The nanobody covered a mostly β-strand surface of a MazF-family toxin from Lentilactobacillus parafarraginis, where exposed hydrophobic side chains lay beside lysines, an arginine and a short helix. All structures and binding effects described here were predicted by computation, and none was measured in an experiment.

Target sequence: MTIDPFDVAWMYVGFVQGQGGKKRPILILKSQDNQLFFYAITSKFIQKSATIQKQSAPIMKWREVGGLTKPSVIDVGQIFSVDISATDTIEVTGHLTREDVINLKQTVERFEAFRS

Starting nanobody: QVQLVESGGGLVQTGGSLRLSCAASGRTFSIDAMGWFRQAPGKEREFVSSIYLKSGIKFYANSVKGRFTISRDNAKNTVYLQMNSLKAEDTAVYYCAAQEGDDDDSFNAEDFDYWGQGTQVTVSS

Here is the predicted structure of the unmutated complex.
Amino acid sequence: MTIDPFDVAWMYVGFVQGQGGKKRPILILKSQDNQLFFYAITSKFIQKSATIQKQSAPIMKWREVGGLTKPSVIDVGQIFSVDISATDTIEVTGHLTREDVINLKQTVERFEAFRS
Amino acid sequence: QVQLVESGGGLVQTGGSLRLSCAASGRTFSIDAMGWFRQAPGKEREFVSSIYLKSGIKFYANSVKGRFTISRDNAKNTVYLQMNSLKAEDTAVYYCAAQEGDDDDSFNAEDFDYWGQGTQVTVSS
Repeated sequence: MTIDPFDVAWMYVGFVQGQGGKKRPILILKSQDNQLFFYAITSKFIQKSATIQKQSAPIMKWREVGGLTKPSVIDVGQIFSVDISATDTIEVTGHLTREDVINLKQTVERFEAFRS
Repeated sequence: QVQLVESGGGLVQTGGSLRLSCAASGRTFSIDAMGWFRQAPGKEREFVSSIYLKSGIKFYANSVKGRFTISRDNAKNTVYLQMNSLKAEDTAVYYCAAQEGDDDDSFNAEDFDYWGQGTQVTVSS
């Protein structure tokens, strides 16, 4: 399986894949020791509290990324992991633009400075 | 509408193991995911692990990967958190939480609809 940092992927989390099953977008960070590490992607930015909005990096060029059909943000508040054995439920659909990688890194730096 | 009851907390030595249980009751058919958060004194409640009940896909915070395992028993509407190789920094109140059918992509505490009362885990040397 070929998965690169800053790939955008969809993870199937519903009961029936492909028949209206639930999929969630994620931003790939790395794979290591049979684990996949990622940030969650969400389109529900407006519905989040101000605290969660501050840990969100907008994907400004979301139309160019691949696999995103609406404005989306990256929630950098938590790095998640999943066993790589679940890779048959993960579909890489795109990759962040250079501009959005820069914005993401700036958001992570600001968020980590705020927490420390 | 949904009640969550944790059990299994306690005192354990560094390097030891502990298994938490969370039984869900009530209108559980709408629950998409269940999981665990923890809160140490003076800190904010932080995500530990979650599982989608139908697919069985499991999520872990980076700080517990490889040490903690979440599992489910759908017949009992119960999830478990097996905690191995416990460290002093794992000391916290552990809360079970449940998220109703929603396409929310995040596991922040505000994204969960139901909460248990919490169970204390204390790791001592």

Residues were numbered sequentially along each chain, not by an antibody scheme. Each round mutated the best nanobody so far, called the baseline, and was compared with it.

Round 1 put methionine in place of Ser55 in CDR2, and predicted affinity fell sharply. The serine had rested against target Val13 and hydrogen-bonded to its backbone. The mutant could not be placed reliably on the target, perhaps because a long side chain did not fit there. The starting design remained the baseline.

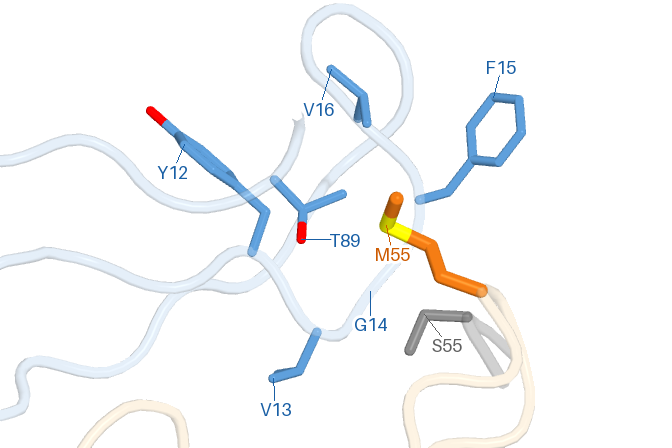
Methionine in place of Ser55 near target Val13 and Thr89, with the old side chain gray, the new one orange and target residues blue. In every panel, a dashed line is a polar contact in that particular model; the text follows the consensus of the predictions, so the two can differ.

Round 2, with leucine in place of Phe59 in CDR2, gave a large predicted gain. Leucine kept the ring's contacts with target Met11 and Phe38 and added Val82, suggesting that a branched aliphatic group suited this hydrophobic patch. This design became the baseline.

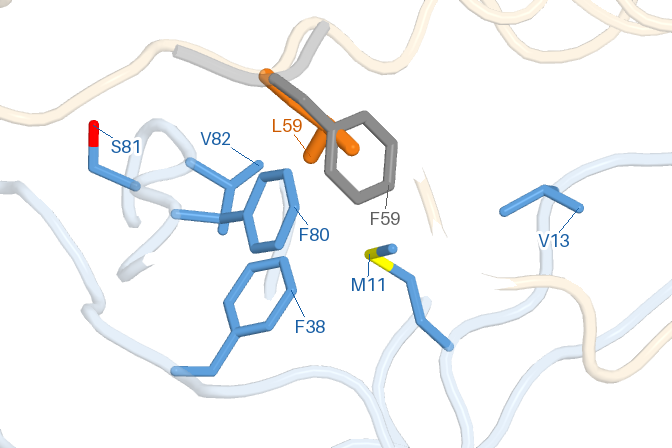
Leucine in place of Phe59, with target Met11, Phe38 and Val82.

Round 3 combined proline in place of Ser55 with two CDR3 mutations, asparagine in place of Asp104 and tryptophan in place of Asn108. It ranked better. Asn108 had touched target Ile52 and hydrogen-bonded to Gln55 and Asp75. Tryptophan gave up the Gln55 bond but kept the other contacts, and its broad ring also reached target Ala40, Thr42 and Lys48. Pro55 lay against target Thr89 instead of Val13, while residue 104 traded target Pro25, Thr42 and Ser43 for a backbone hydrogen bond to Arg24. The extra packing may have helped, but no mutation could be credited alone. All three were carried forward.

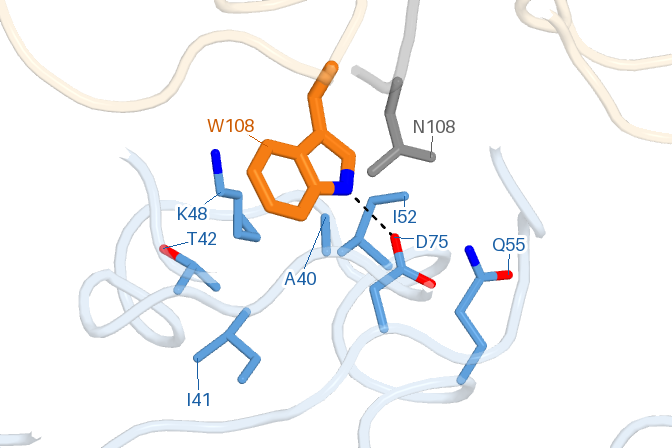
Tryptophan in place of Asn108, with target Ala40, Thr42, Lys48, Ile52 and Asp75.

Round 4 introduced glutamate in place of Asp32 in CDR1, with alanine in place of Ser106 and leucine in place of Phe107 in CDR3. The set was predicted to weaken binding greatly and was dropped. Phe107 had nestled among target Arg24, Ile26, Phe38, Ala40 and Phe80, of which leucine retained only Phe80. Ala106 lost the serine's contacts with target Lys22 and Arg24, and Glu32 exchanged target Phe15 and Val16 for a salt bridge with Lys22. Underfilling the pocket was one plausible cause among several.

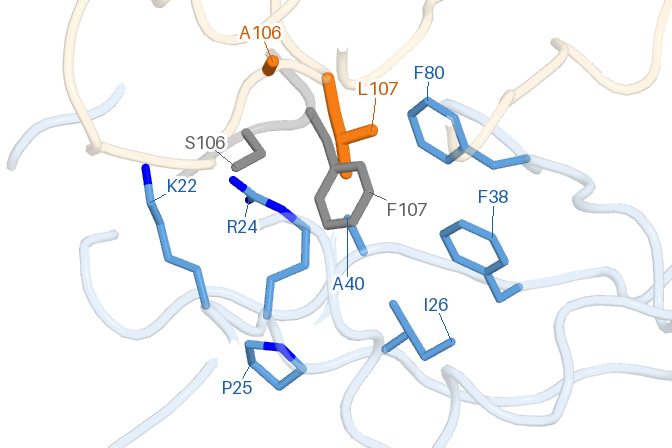
Leucine in place of Phe107 and alanine in place of Ser106, with target Lys22, Arg24, Phe38 and Phe80.

Round 5 restored phenylalanine in place of Leu59 and ranked far worse. Both side chains touched target Met11, Phe38 and Val82, so local contacts did not explain the difference. Elsewhere, binder Asp32 and Leu53 lost hold of target Val16, hinting that the larger ring changed how the nanobody sat. Leucine stayed.

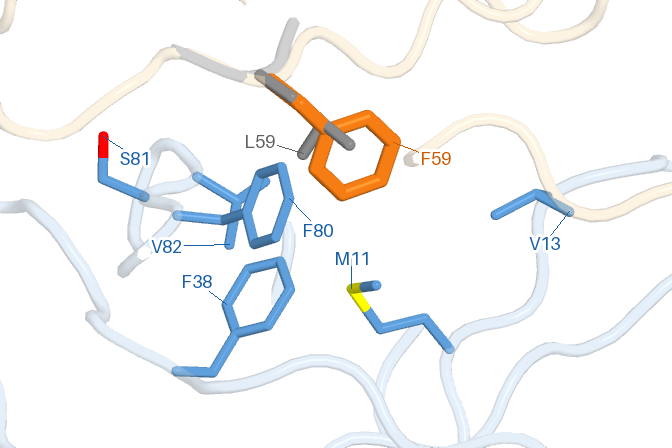
Phenylalanine in place of Leu59, with target Met11, Phe38 and Val82.

In round 6, tyrosine in place of Phe107 brought a large predicted loss. The ring still met target Phe38, Ala40 and Phe80 but no longer Arg24 or Ile26, and binder Ser106 lost its contacts too. The largely nonpolar pocket probably accommodated the added hydroxyl poorly. The baseline kept phenylalanine.

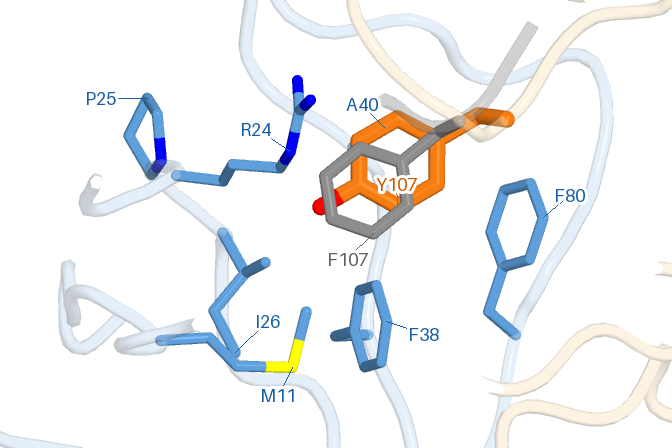
Tyrosine in place of Phe107, with target Arg24, Ile26, Phe38, Ala40 and Phe80.

Round 7 placed arginine in place of Ile57 in CDR2, and predicted affinity fell steeply. Isoleucine had touched target Met11. Arginine added Val13 and Val82, a hydrogen bond to the Tyr12 backbone and a salt bridge with Asp88. However, binder Asp32 and Leu53 came away from target Val16, and that loss, or the cost of bringing a charge into hydrophobic surroundings, may have outweighed the additions. The mutation was discarded.

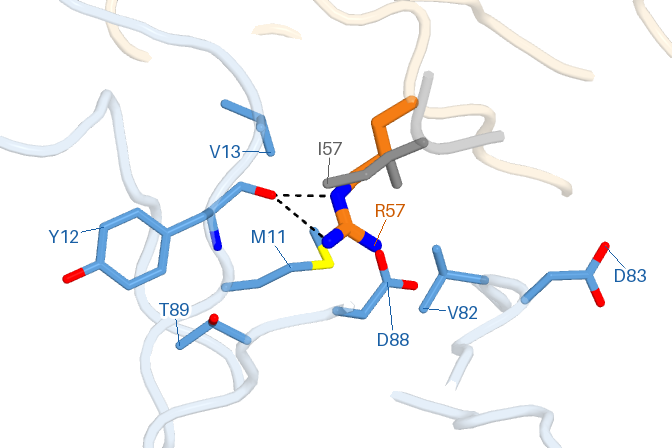
Arginine in place of Ile57, with target Met11, Tyr12, Val82 and Asp88.

Round 8 changed CDR3 with phenylalanine in place of Asp102, proline in place of Phe107 and aspartate in place of Glu110. It ranked much worse. Phe102 lay against target Val13, Phe15 and Lys22, where aspartate had only grazed the latter two, and Asp110 preserved the salt bridge to target Lys48. Pro107 touched only Lys48, abandoning the pocket. That seemed the likeliest cause, though it was not isolated, and none of the mutations was kept.

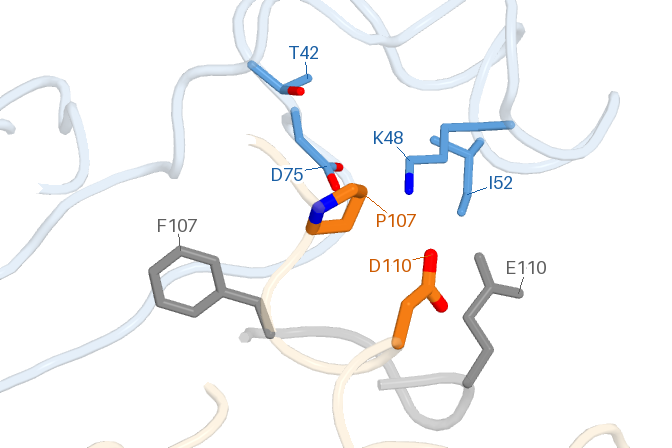
Proline in place of Phe107 and aspartate in place of Glu110 near target Lys48, with the old binder overlaid on the new pose.

Isoleucine in place of Asp32, in round 9, was predicted to weaken binding substantially. It still touched target Phe15 but lost the hydrogen bond to the Val16 backbone, suggesting that this loop needed a polar partner as well as packing. Aspartate was retained.

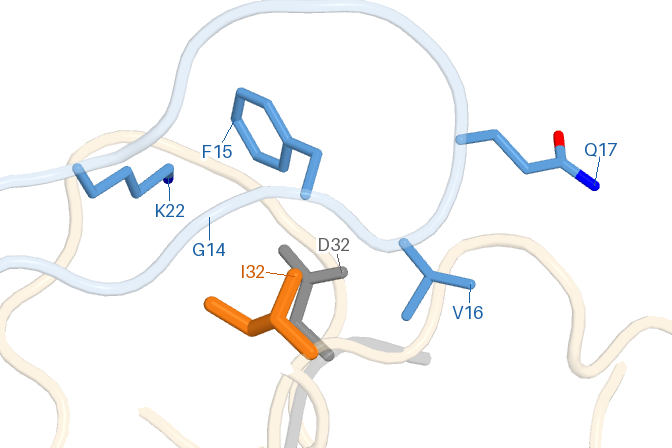
Isoleucine in place of Asp32, with target Phe15, Val16 and Lys22.

Round 10 brought together glutamate in place of Asp32, serine in place of Leu59 and leucine in place of Asn104, for a large predicted loss. The nanobody shifted. Ser59 left the hydrophobic patch for target Gln78, Ile79 and Phe80, and binder Tyr60 lost its backbone pairing with target Ser81. Glu32 swapped the bond to target Val16 for a salt bridge with Arg24, while Leu104 kept its backbone bond to Arg24 and added Lys44. Removing the hydrophobic anchor at 59 may have allowed the slide. The baseline stood.

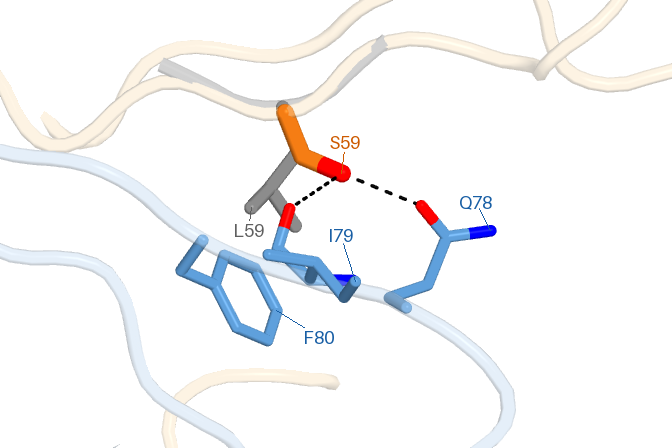
Serine in place of Leu59 near target Gln78, Ile79 and Phe80, with the old binder overlaid on the new pose.

Round 11 used isoleucine in place of Asp32, arginine in place of Ile57 and glutamate in place of Asp102. It ranked far worse and was set aside. No dependable binding arrangement emerged, so new contacts could not be read. The first two mutations had each fared badly alone, leaving the glutamate's effect unknown.

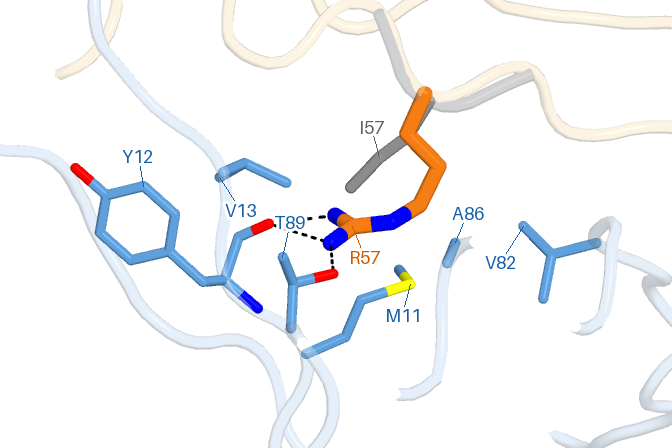
Arginine in place of Ile57, with target Met11, Val13 and Val82.

With threonine in place of Ser106 in round 12, predicted affinity rose. Threonine stayed against target Arg24 but lacked the serine's hydrogen bond to Lys22, and binder Leu59 picked up target Phe80. These contacts did not clearly explain the gain, although β-branching may have steadied CDR3. This became the new baseline.

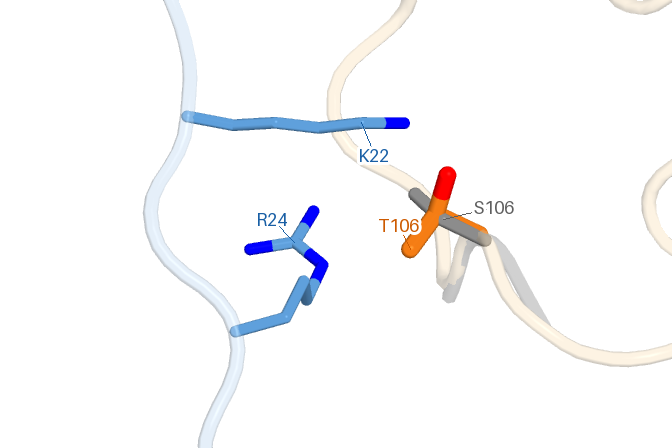
Threonine in place of Ser106, with target Lys22 and Arg24.

Round 13 put serine in place of Asp102, valine in place of Asp105 and leucine in place of Thr106, and was predicted to weaken binding markedly. In the current baseline, Asp102 formed a salt bridge with target Lys22, and Asp105 paired with target Arg24 and Lys48 and hydrogen-bonded to Thr42. Ser102 kept only a backbone bond to Lys22, Val105 merely touched Arg24, and Leu106 had no lasting contact. Removing two acids from beside a basic surface probably contributed. The set was rejected.

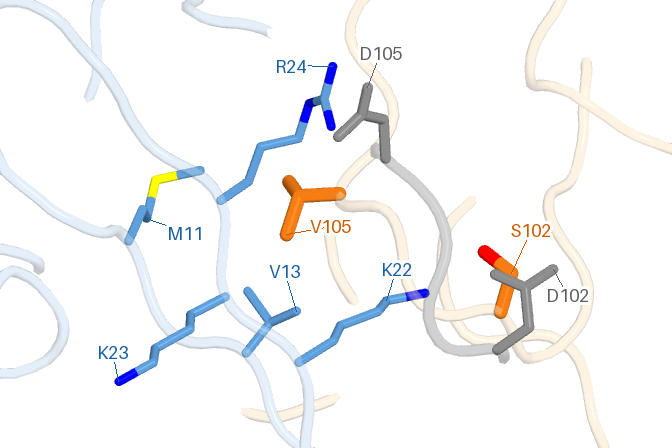
Valine in place of Asp105 and serine in place of Asp102 near target Lys22 and Arg24, with the old binder overlaid on the new pose.

Round 14, with valine in place of Tyr52 in CDR2, ranked far worse. Tyrosine had leaned on target Val13, and the mutant's position on the target was uncertain. The ring may have filled space or supported the loop in a way valine could not, and it was kept.

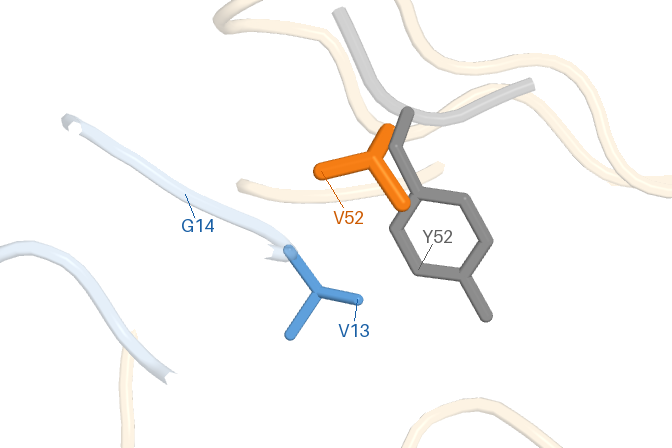
Valine in place of Tyr52, with target Val13 and Gly14.

In round 15, valine in place of Asp102 caused a large predicted loss. Valine touched target Val13 and Phe15 and made a backbone hydrogen bond to Arg24, but both the salt bridge and the backbone bond to Lys22 disappeared. Binder Asn104 and Thr106 also lost contacts, suggesting that the aspartate helped position CDR3. The baseline was unchanged.

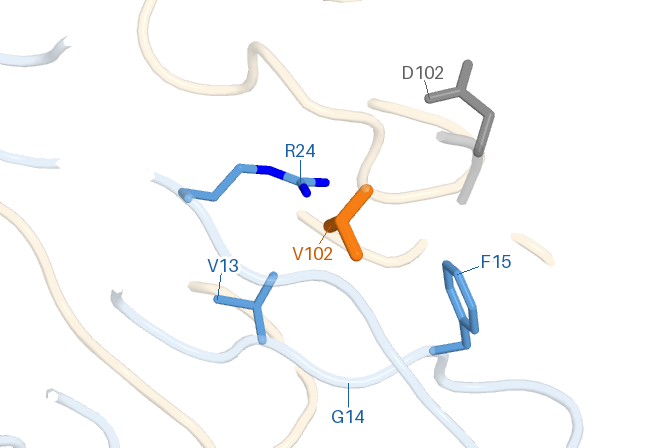
Valine in place of Asp102 near target Val13, Phe15 and Arg24, with the old binder overlaid on the new pose.

The best design overall came from round 12 and carried Pro55, Leu59, Asn104, Thr106 and Trp108. It ranked far better than the start, and its interface was predicted with confidence.

Final nanobody: QVQLVESGGGLVQTGGSLRLSCAASGRTFSIDAMGWFRQAPGKEREFVSSIYLKPGIKLYANSVKGRFTISRDNAKNTVYLQMNSLKAEDTAVYYCAAQEGDDNDTFWAEDFDYWGQGTQVTVSS

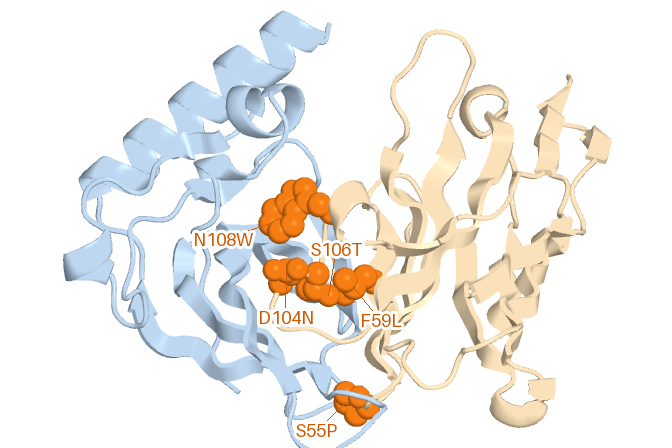
The final complex, with the target pale blue, the binder pale orange and side chains differing from the start as orange spheres.

The predictions favored closely fitted hydrophobic side chains at the center of this interface: binder Phe107 in the pocket lined by target Ile26, Phe38, Ala40 and Phe80, Leu59 against target Phe38 and Val82, Ile57 on target Met11, and Tyr52 on target Val13. Binder Trp108 beside target Ile52 and Asp75 also belonged to the favored design, though it was never tested alone. Around this core, they favored acids at binder positions 102 and 105 facing target Lys22, Arg24 and Lys48, threonine at 106, and aspartate at 32 to bond with the target's Val16 backbone. They disfavored methionine at binder position 55, arginine at 57, phenylalanine at 59, a hydroxyl on the ring at 107, valine at 52, and hydrophobic replacements for Asp32 or Asp102, even when a mutation added contacts of its own.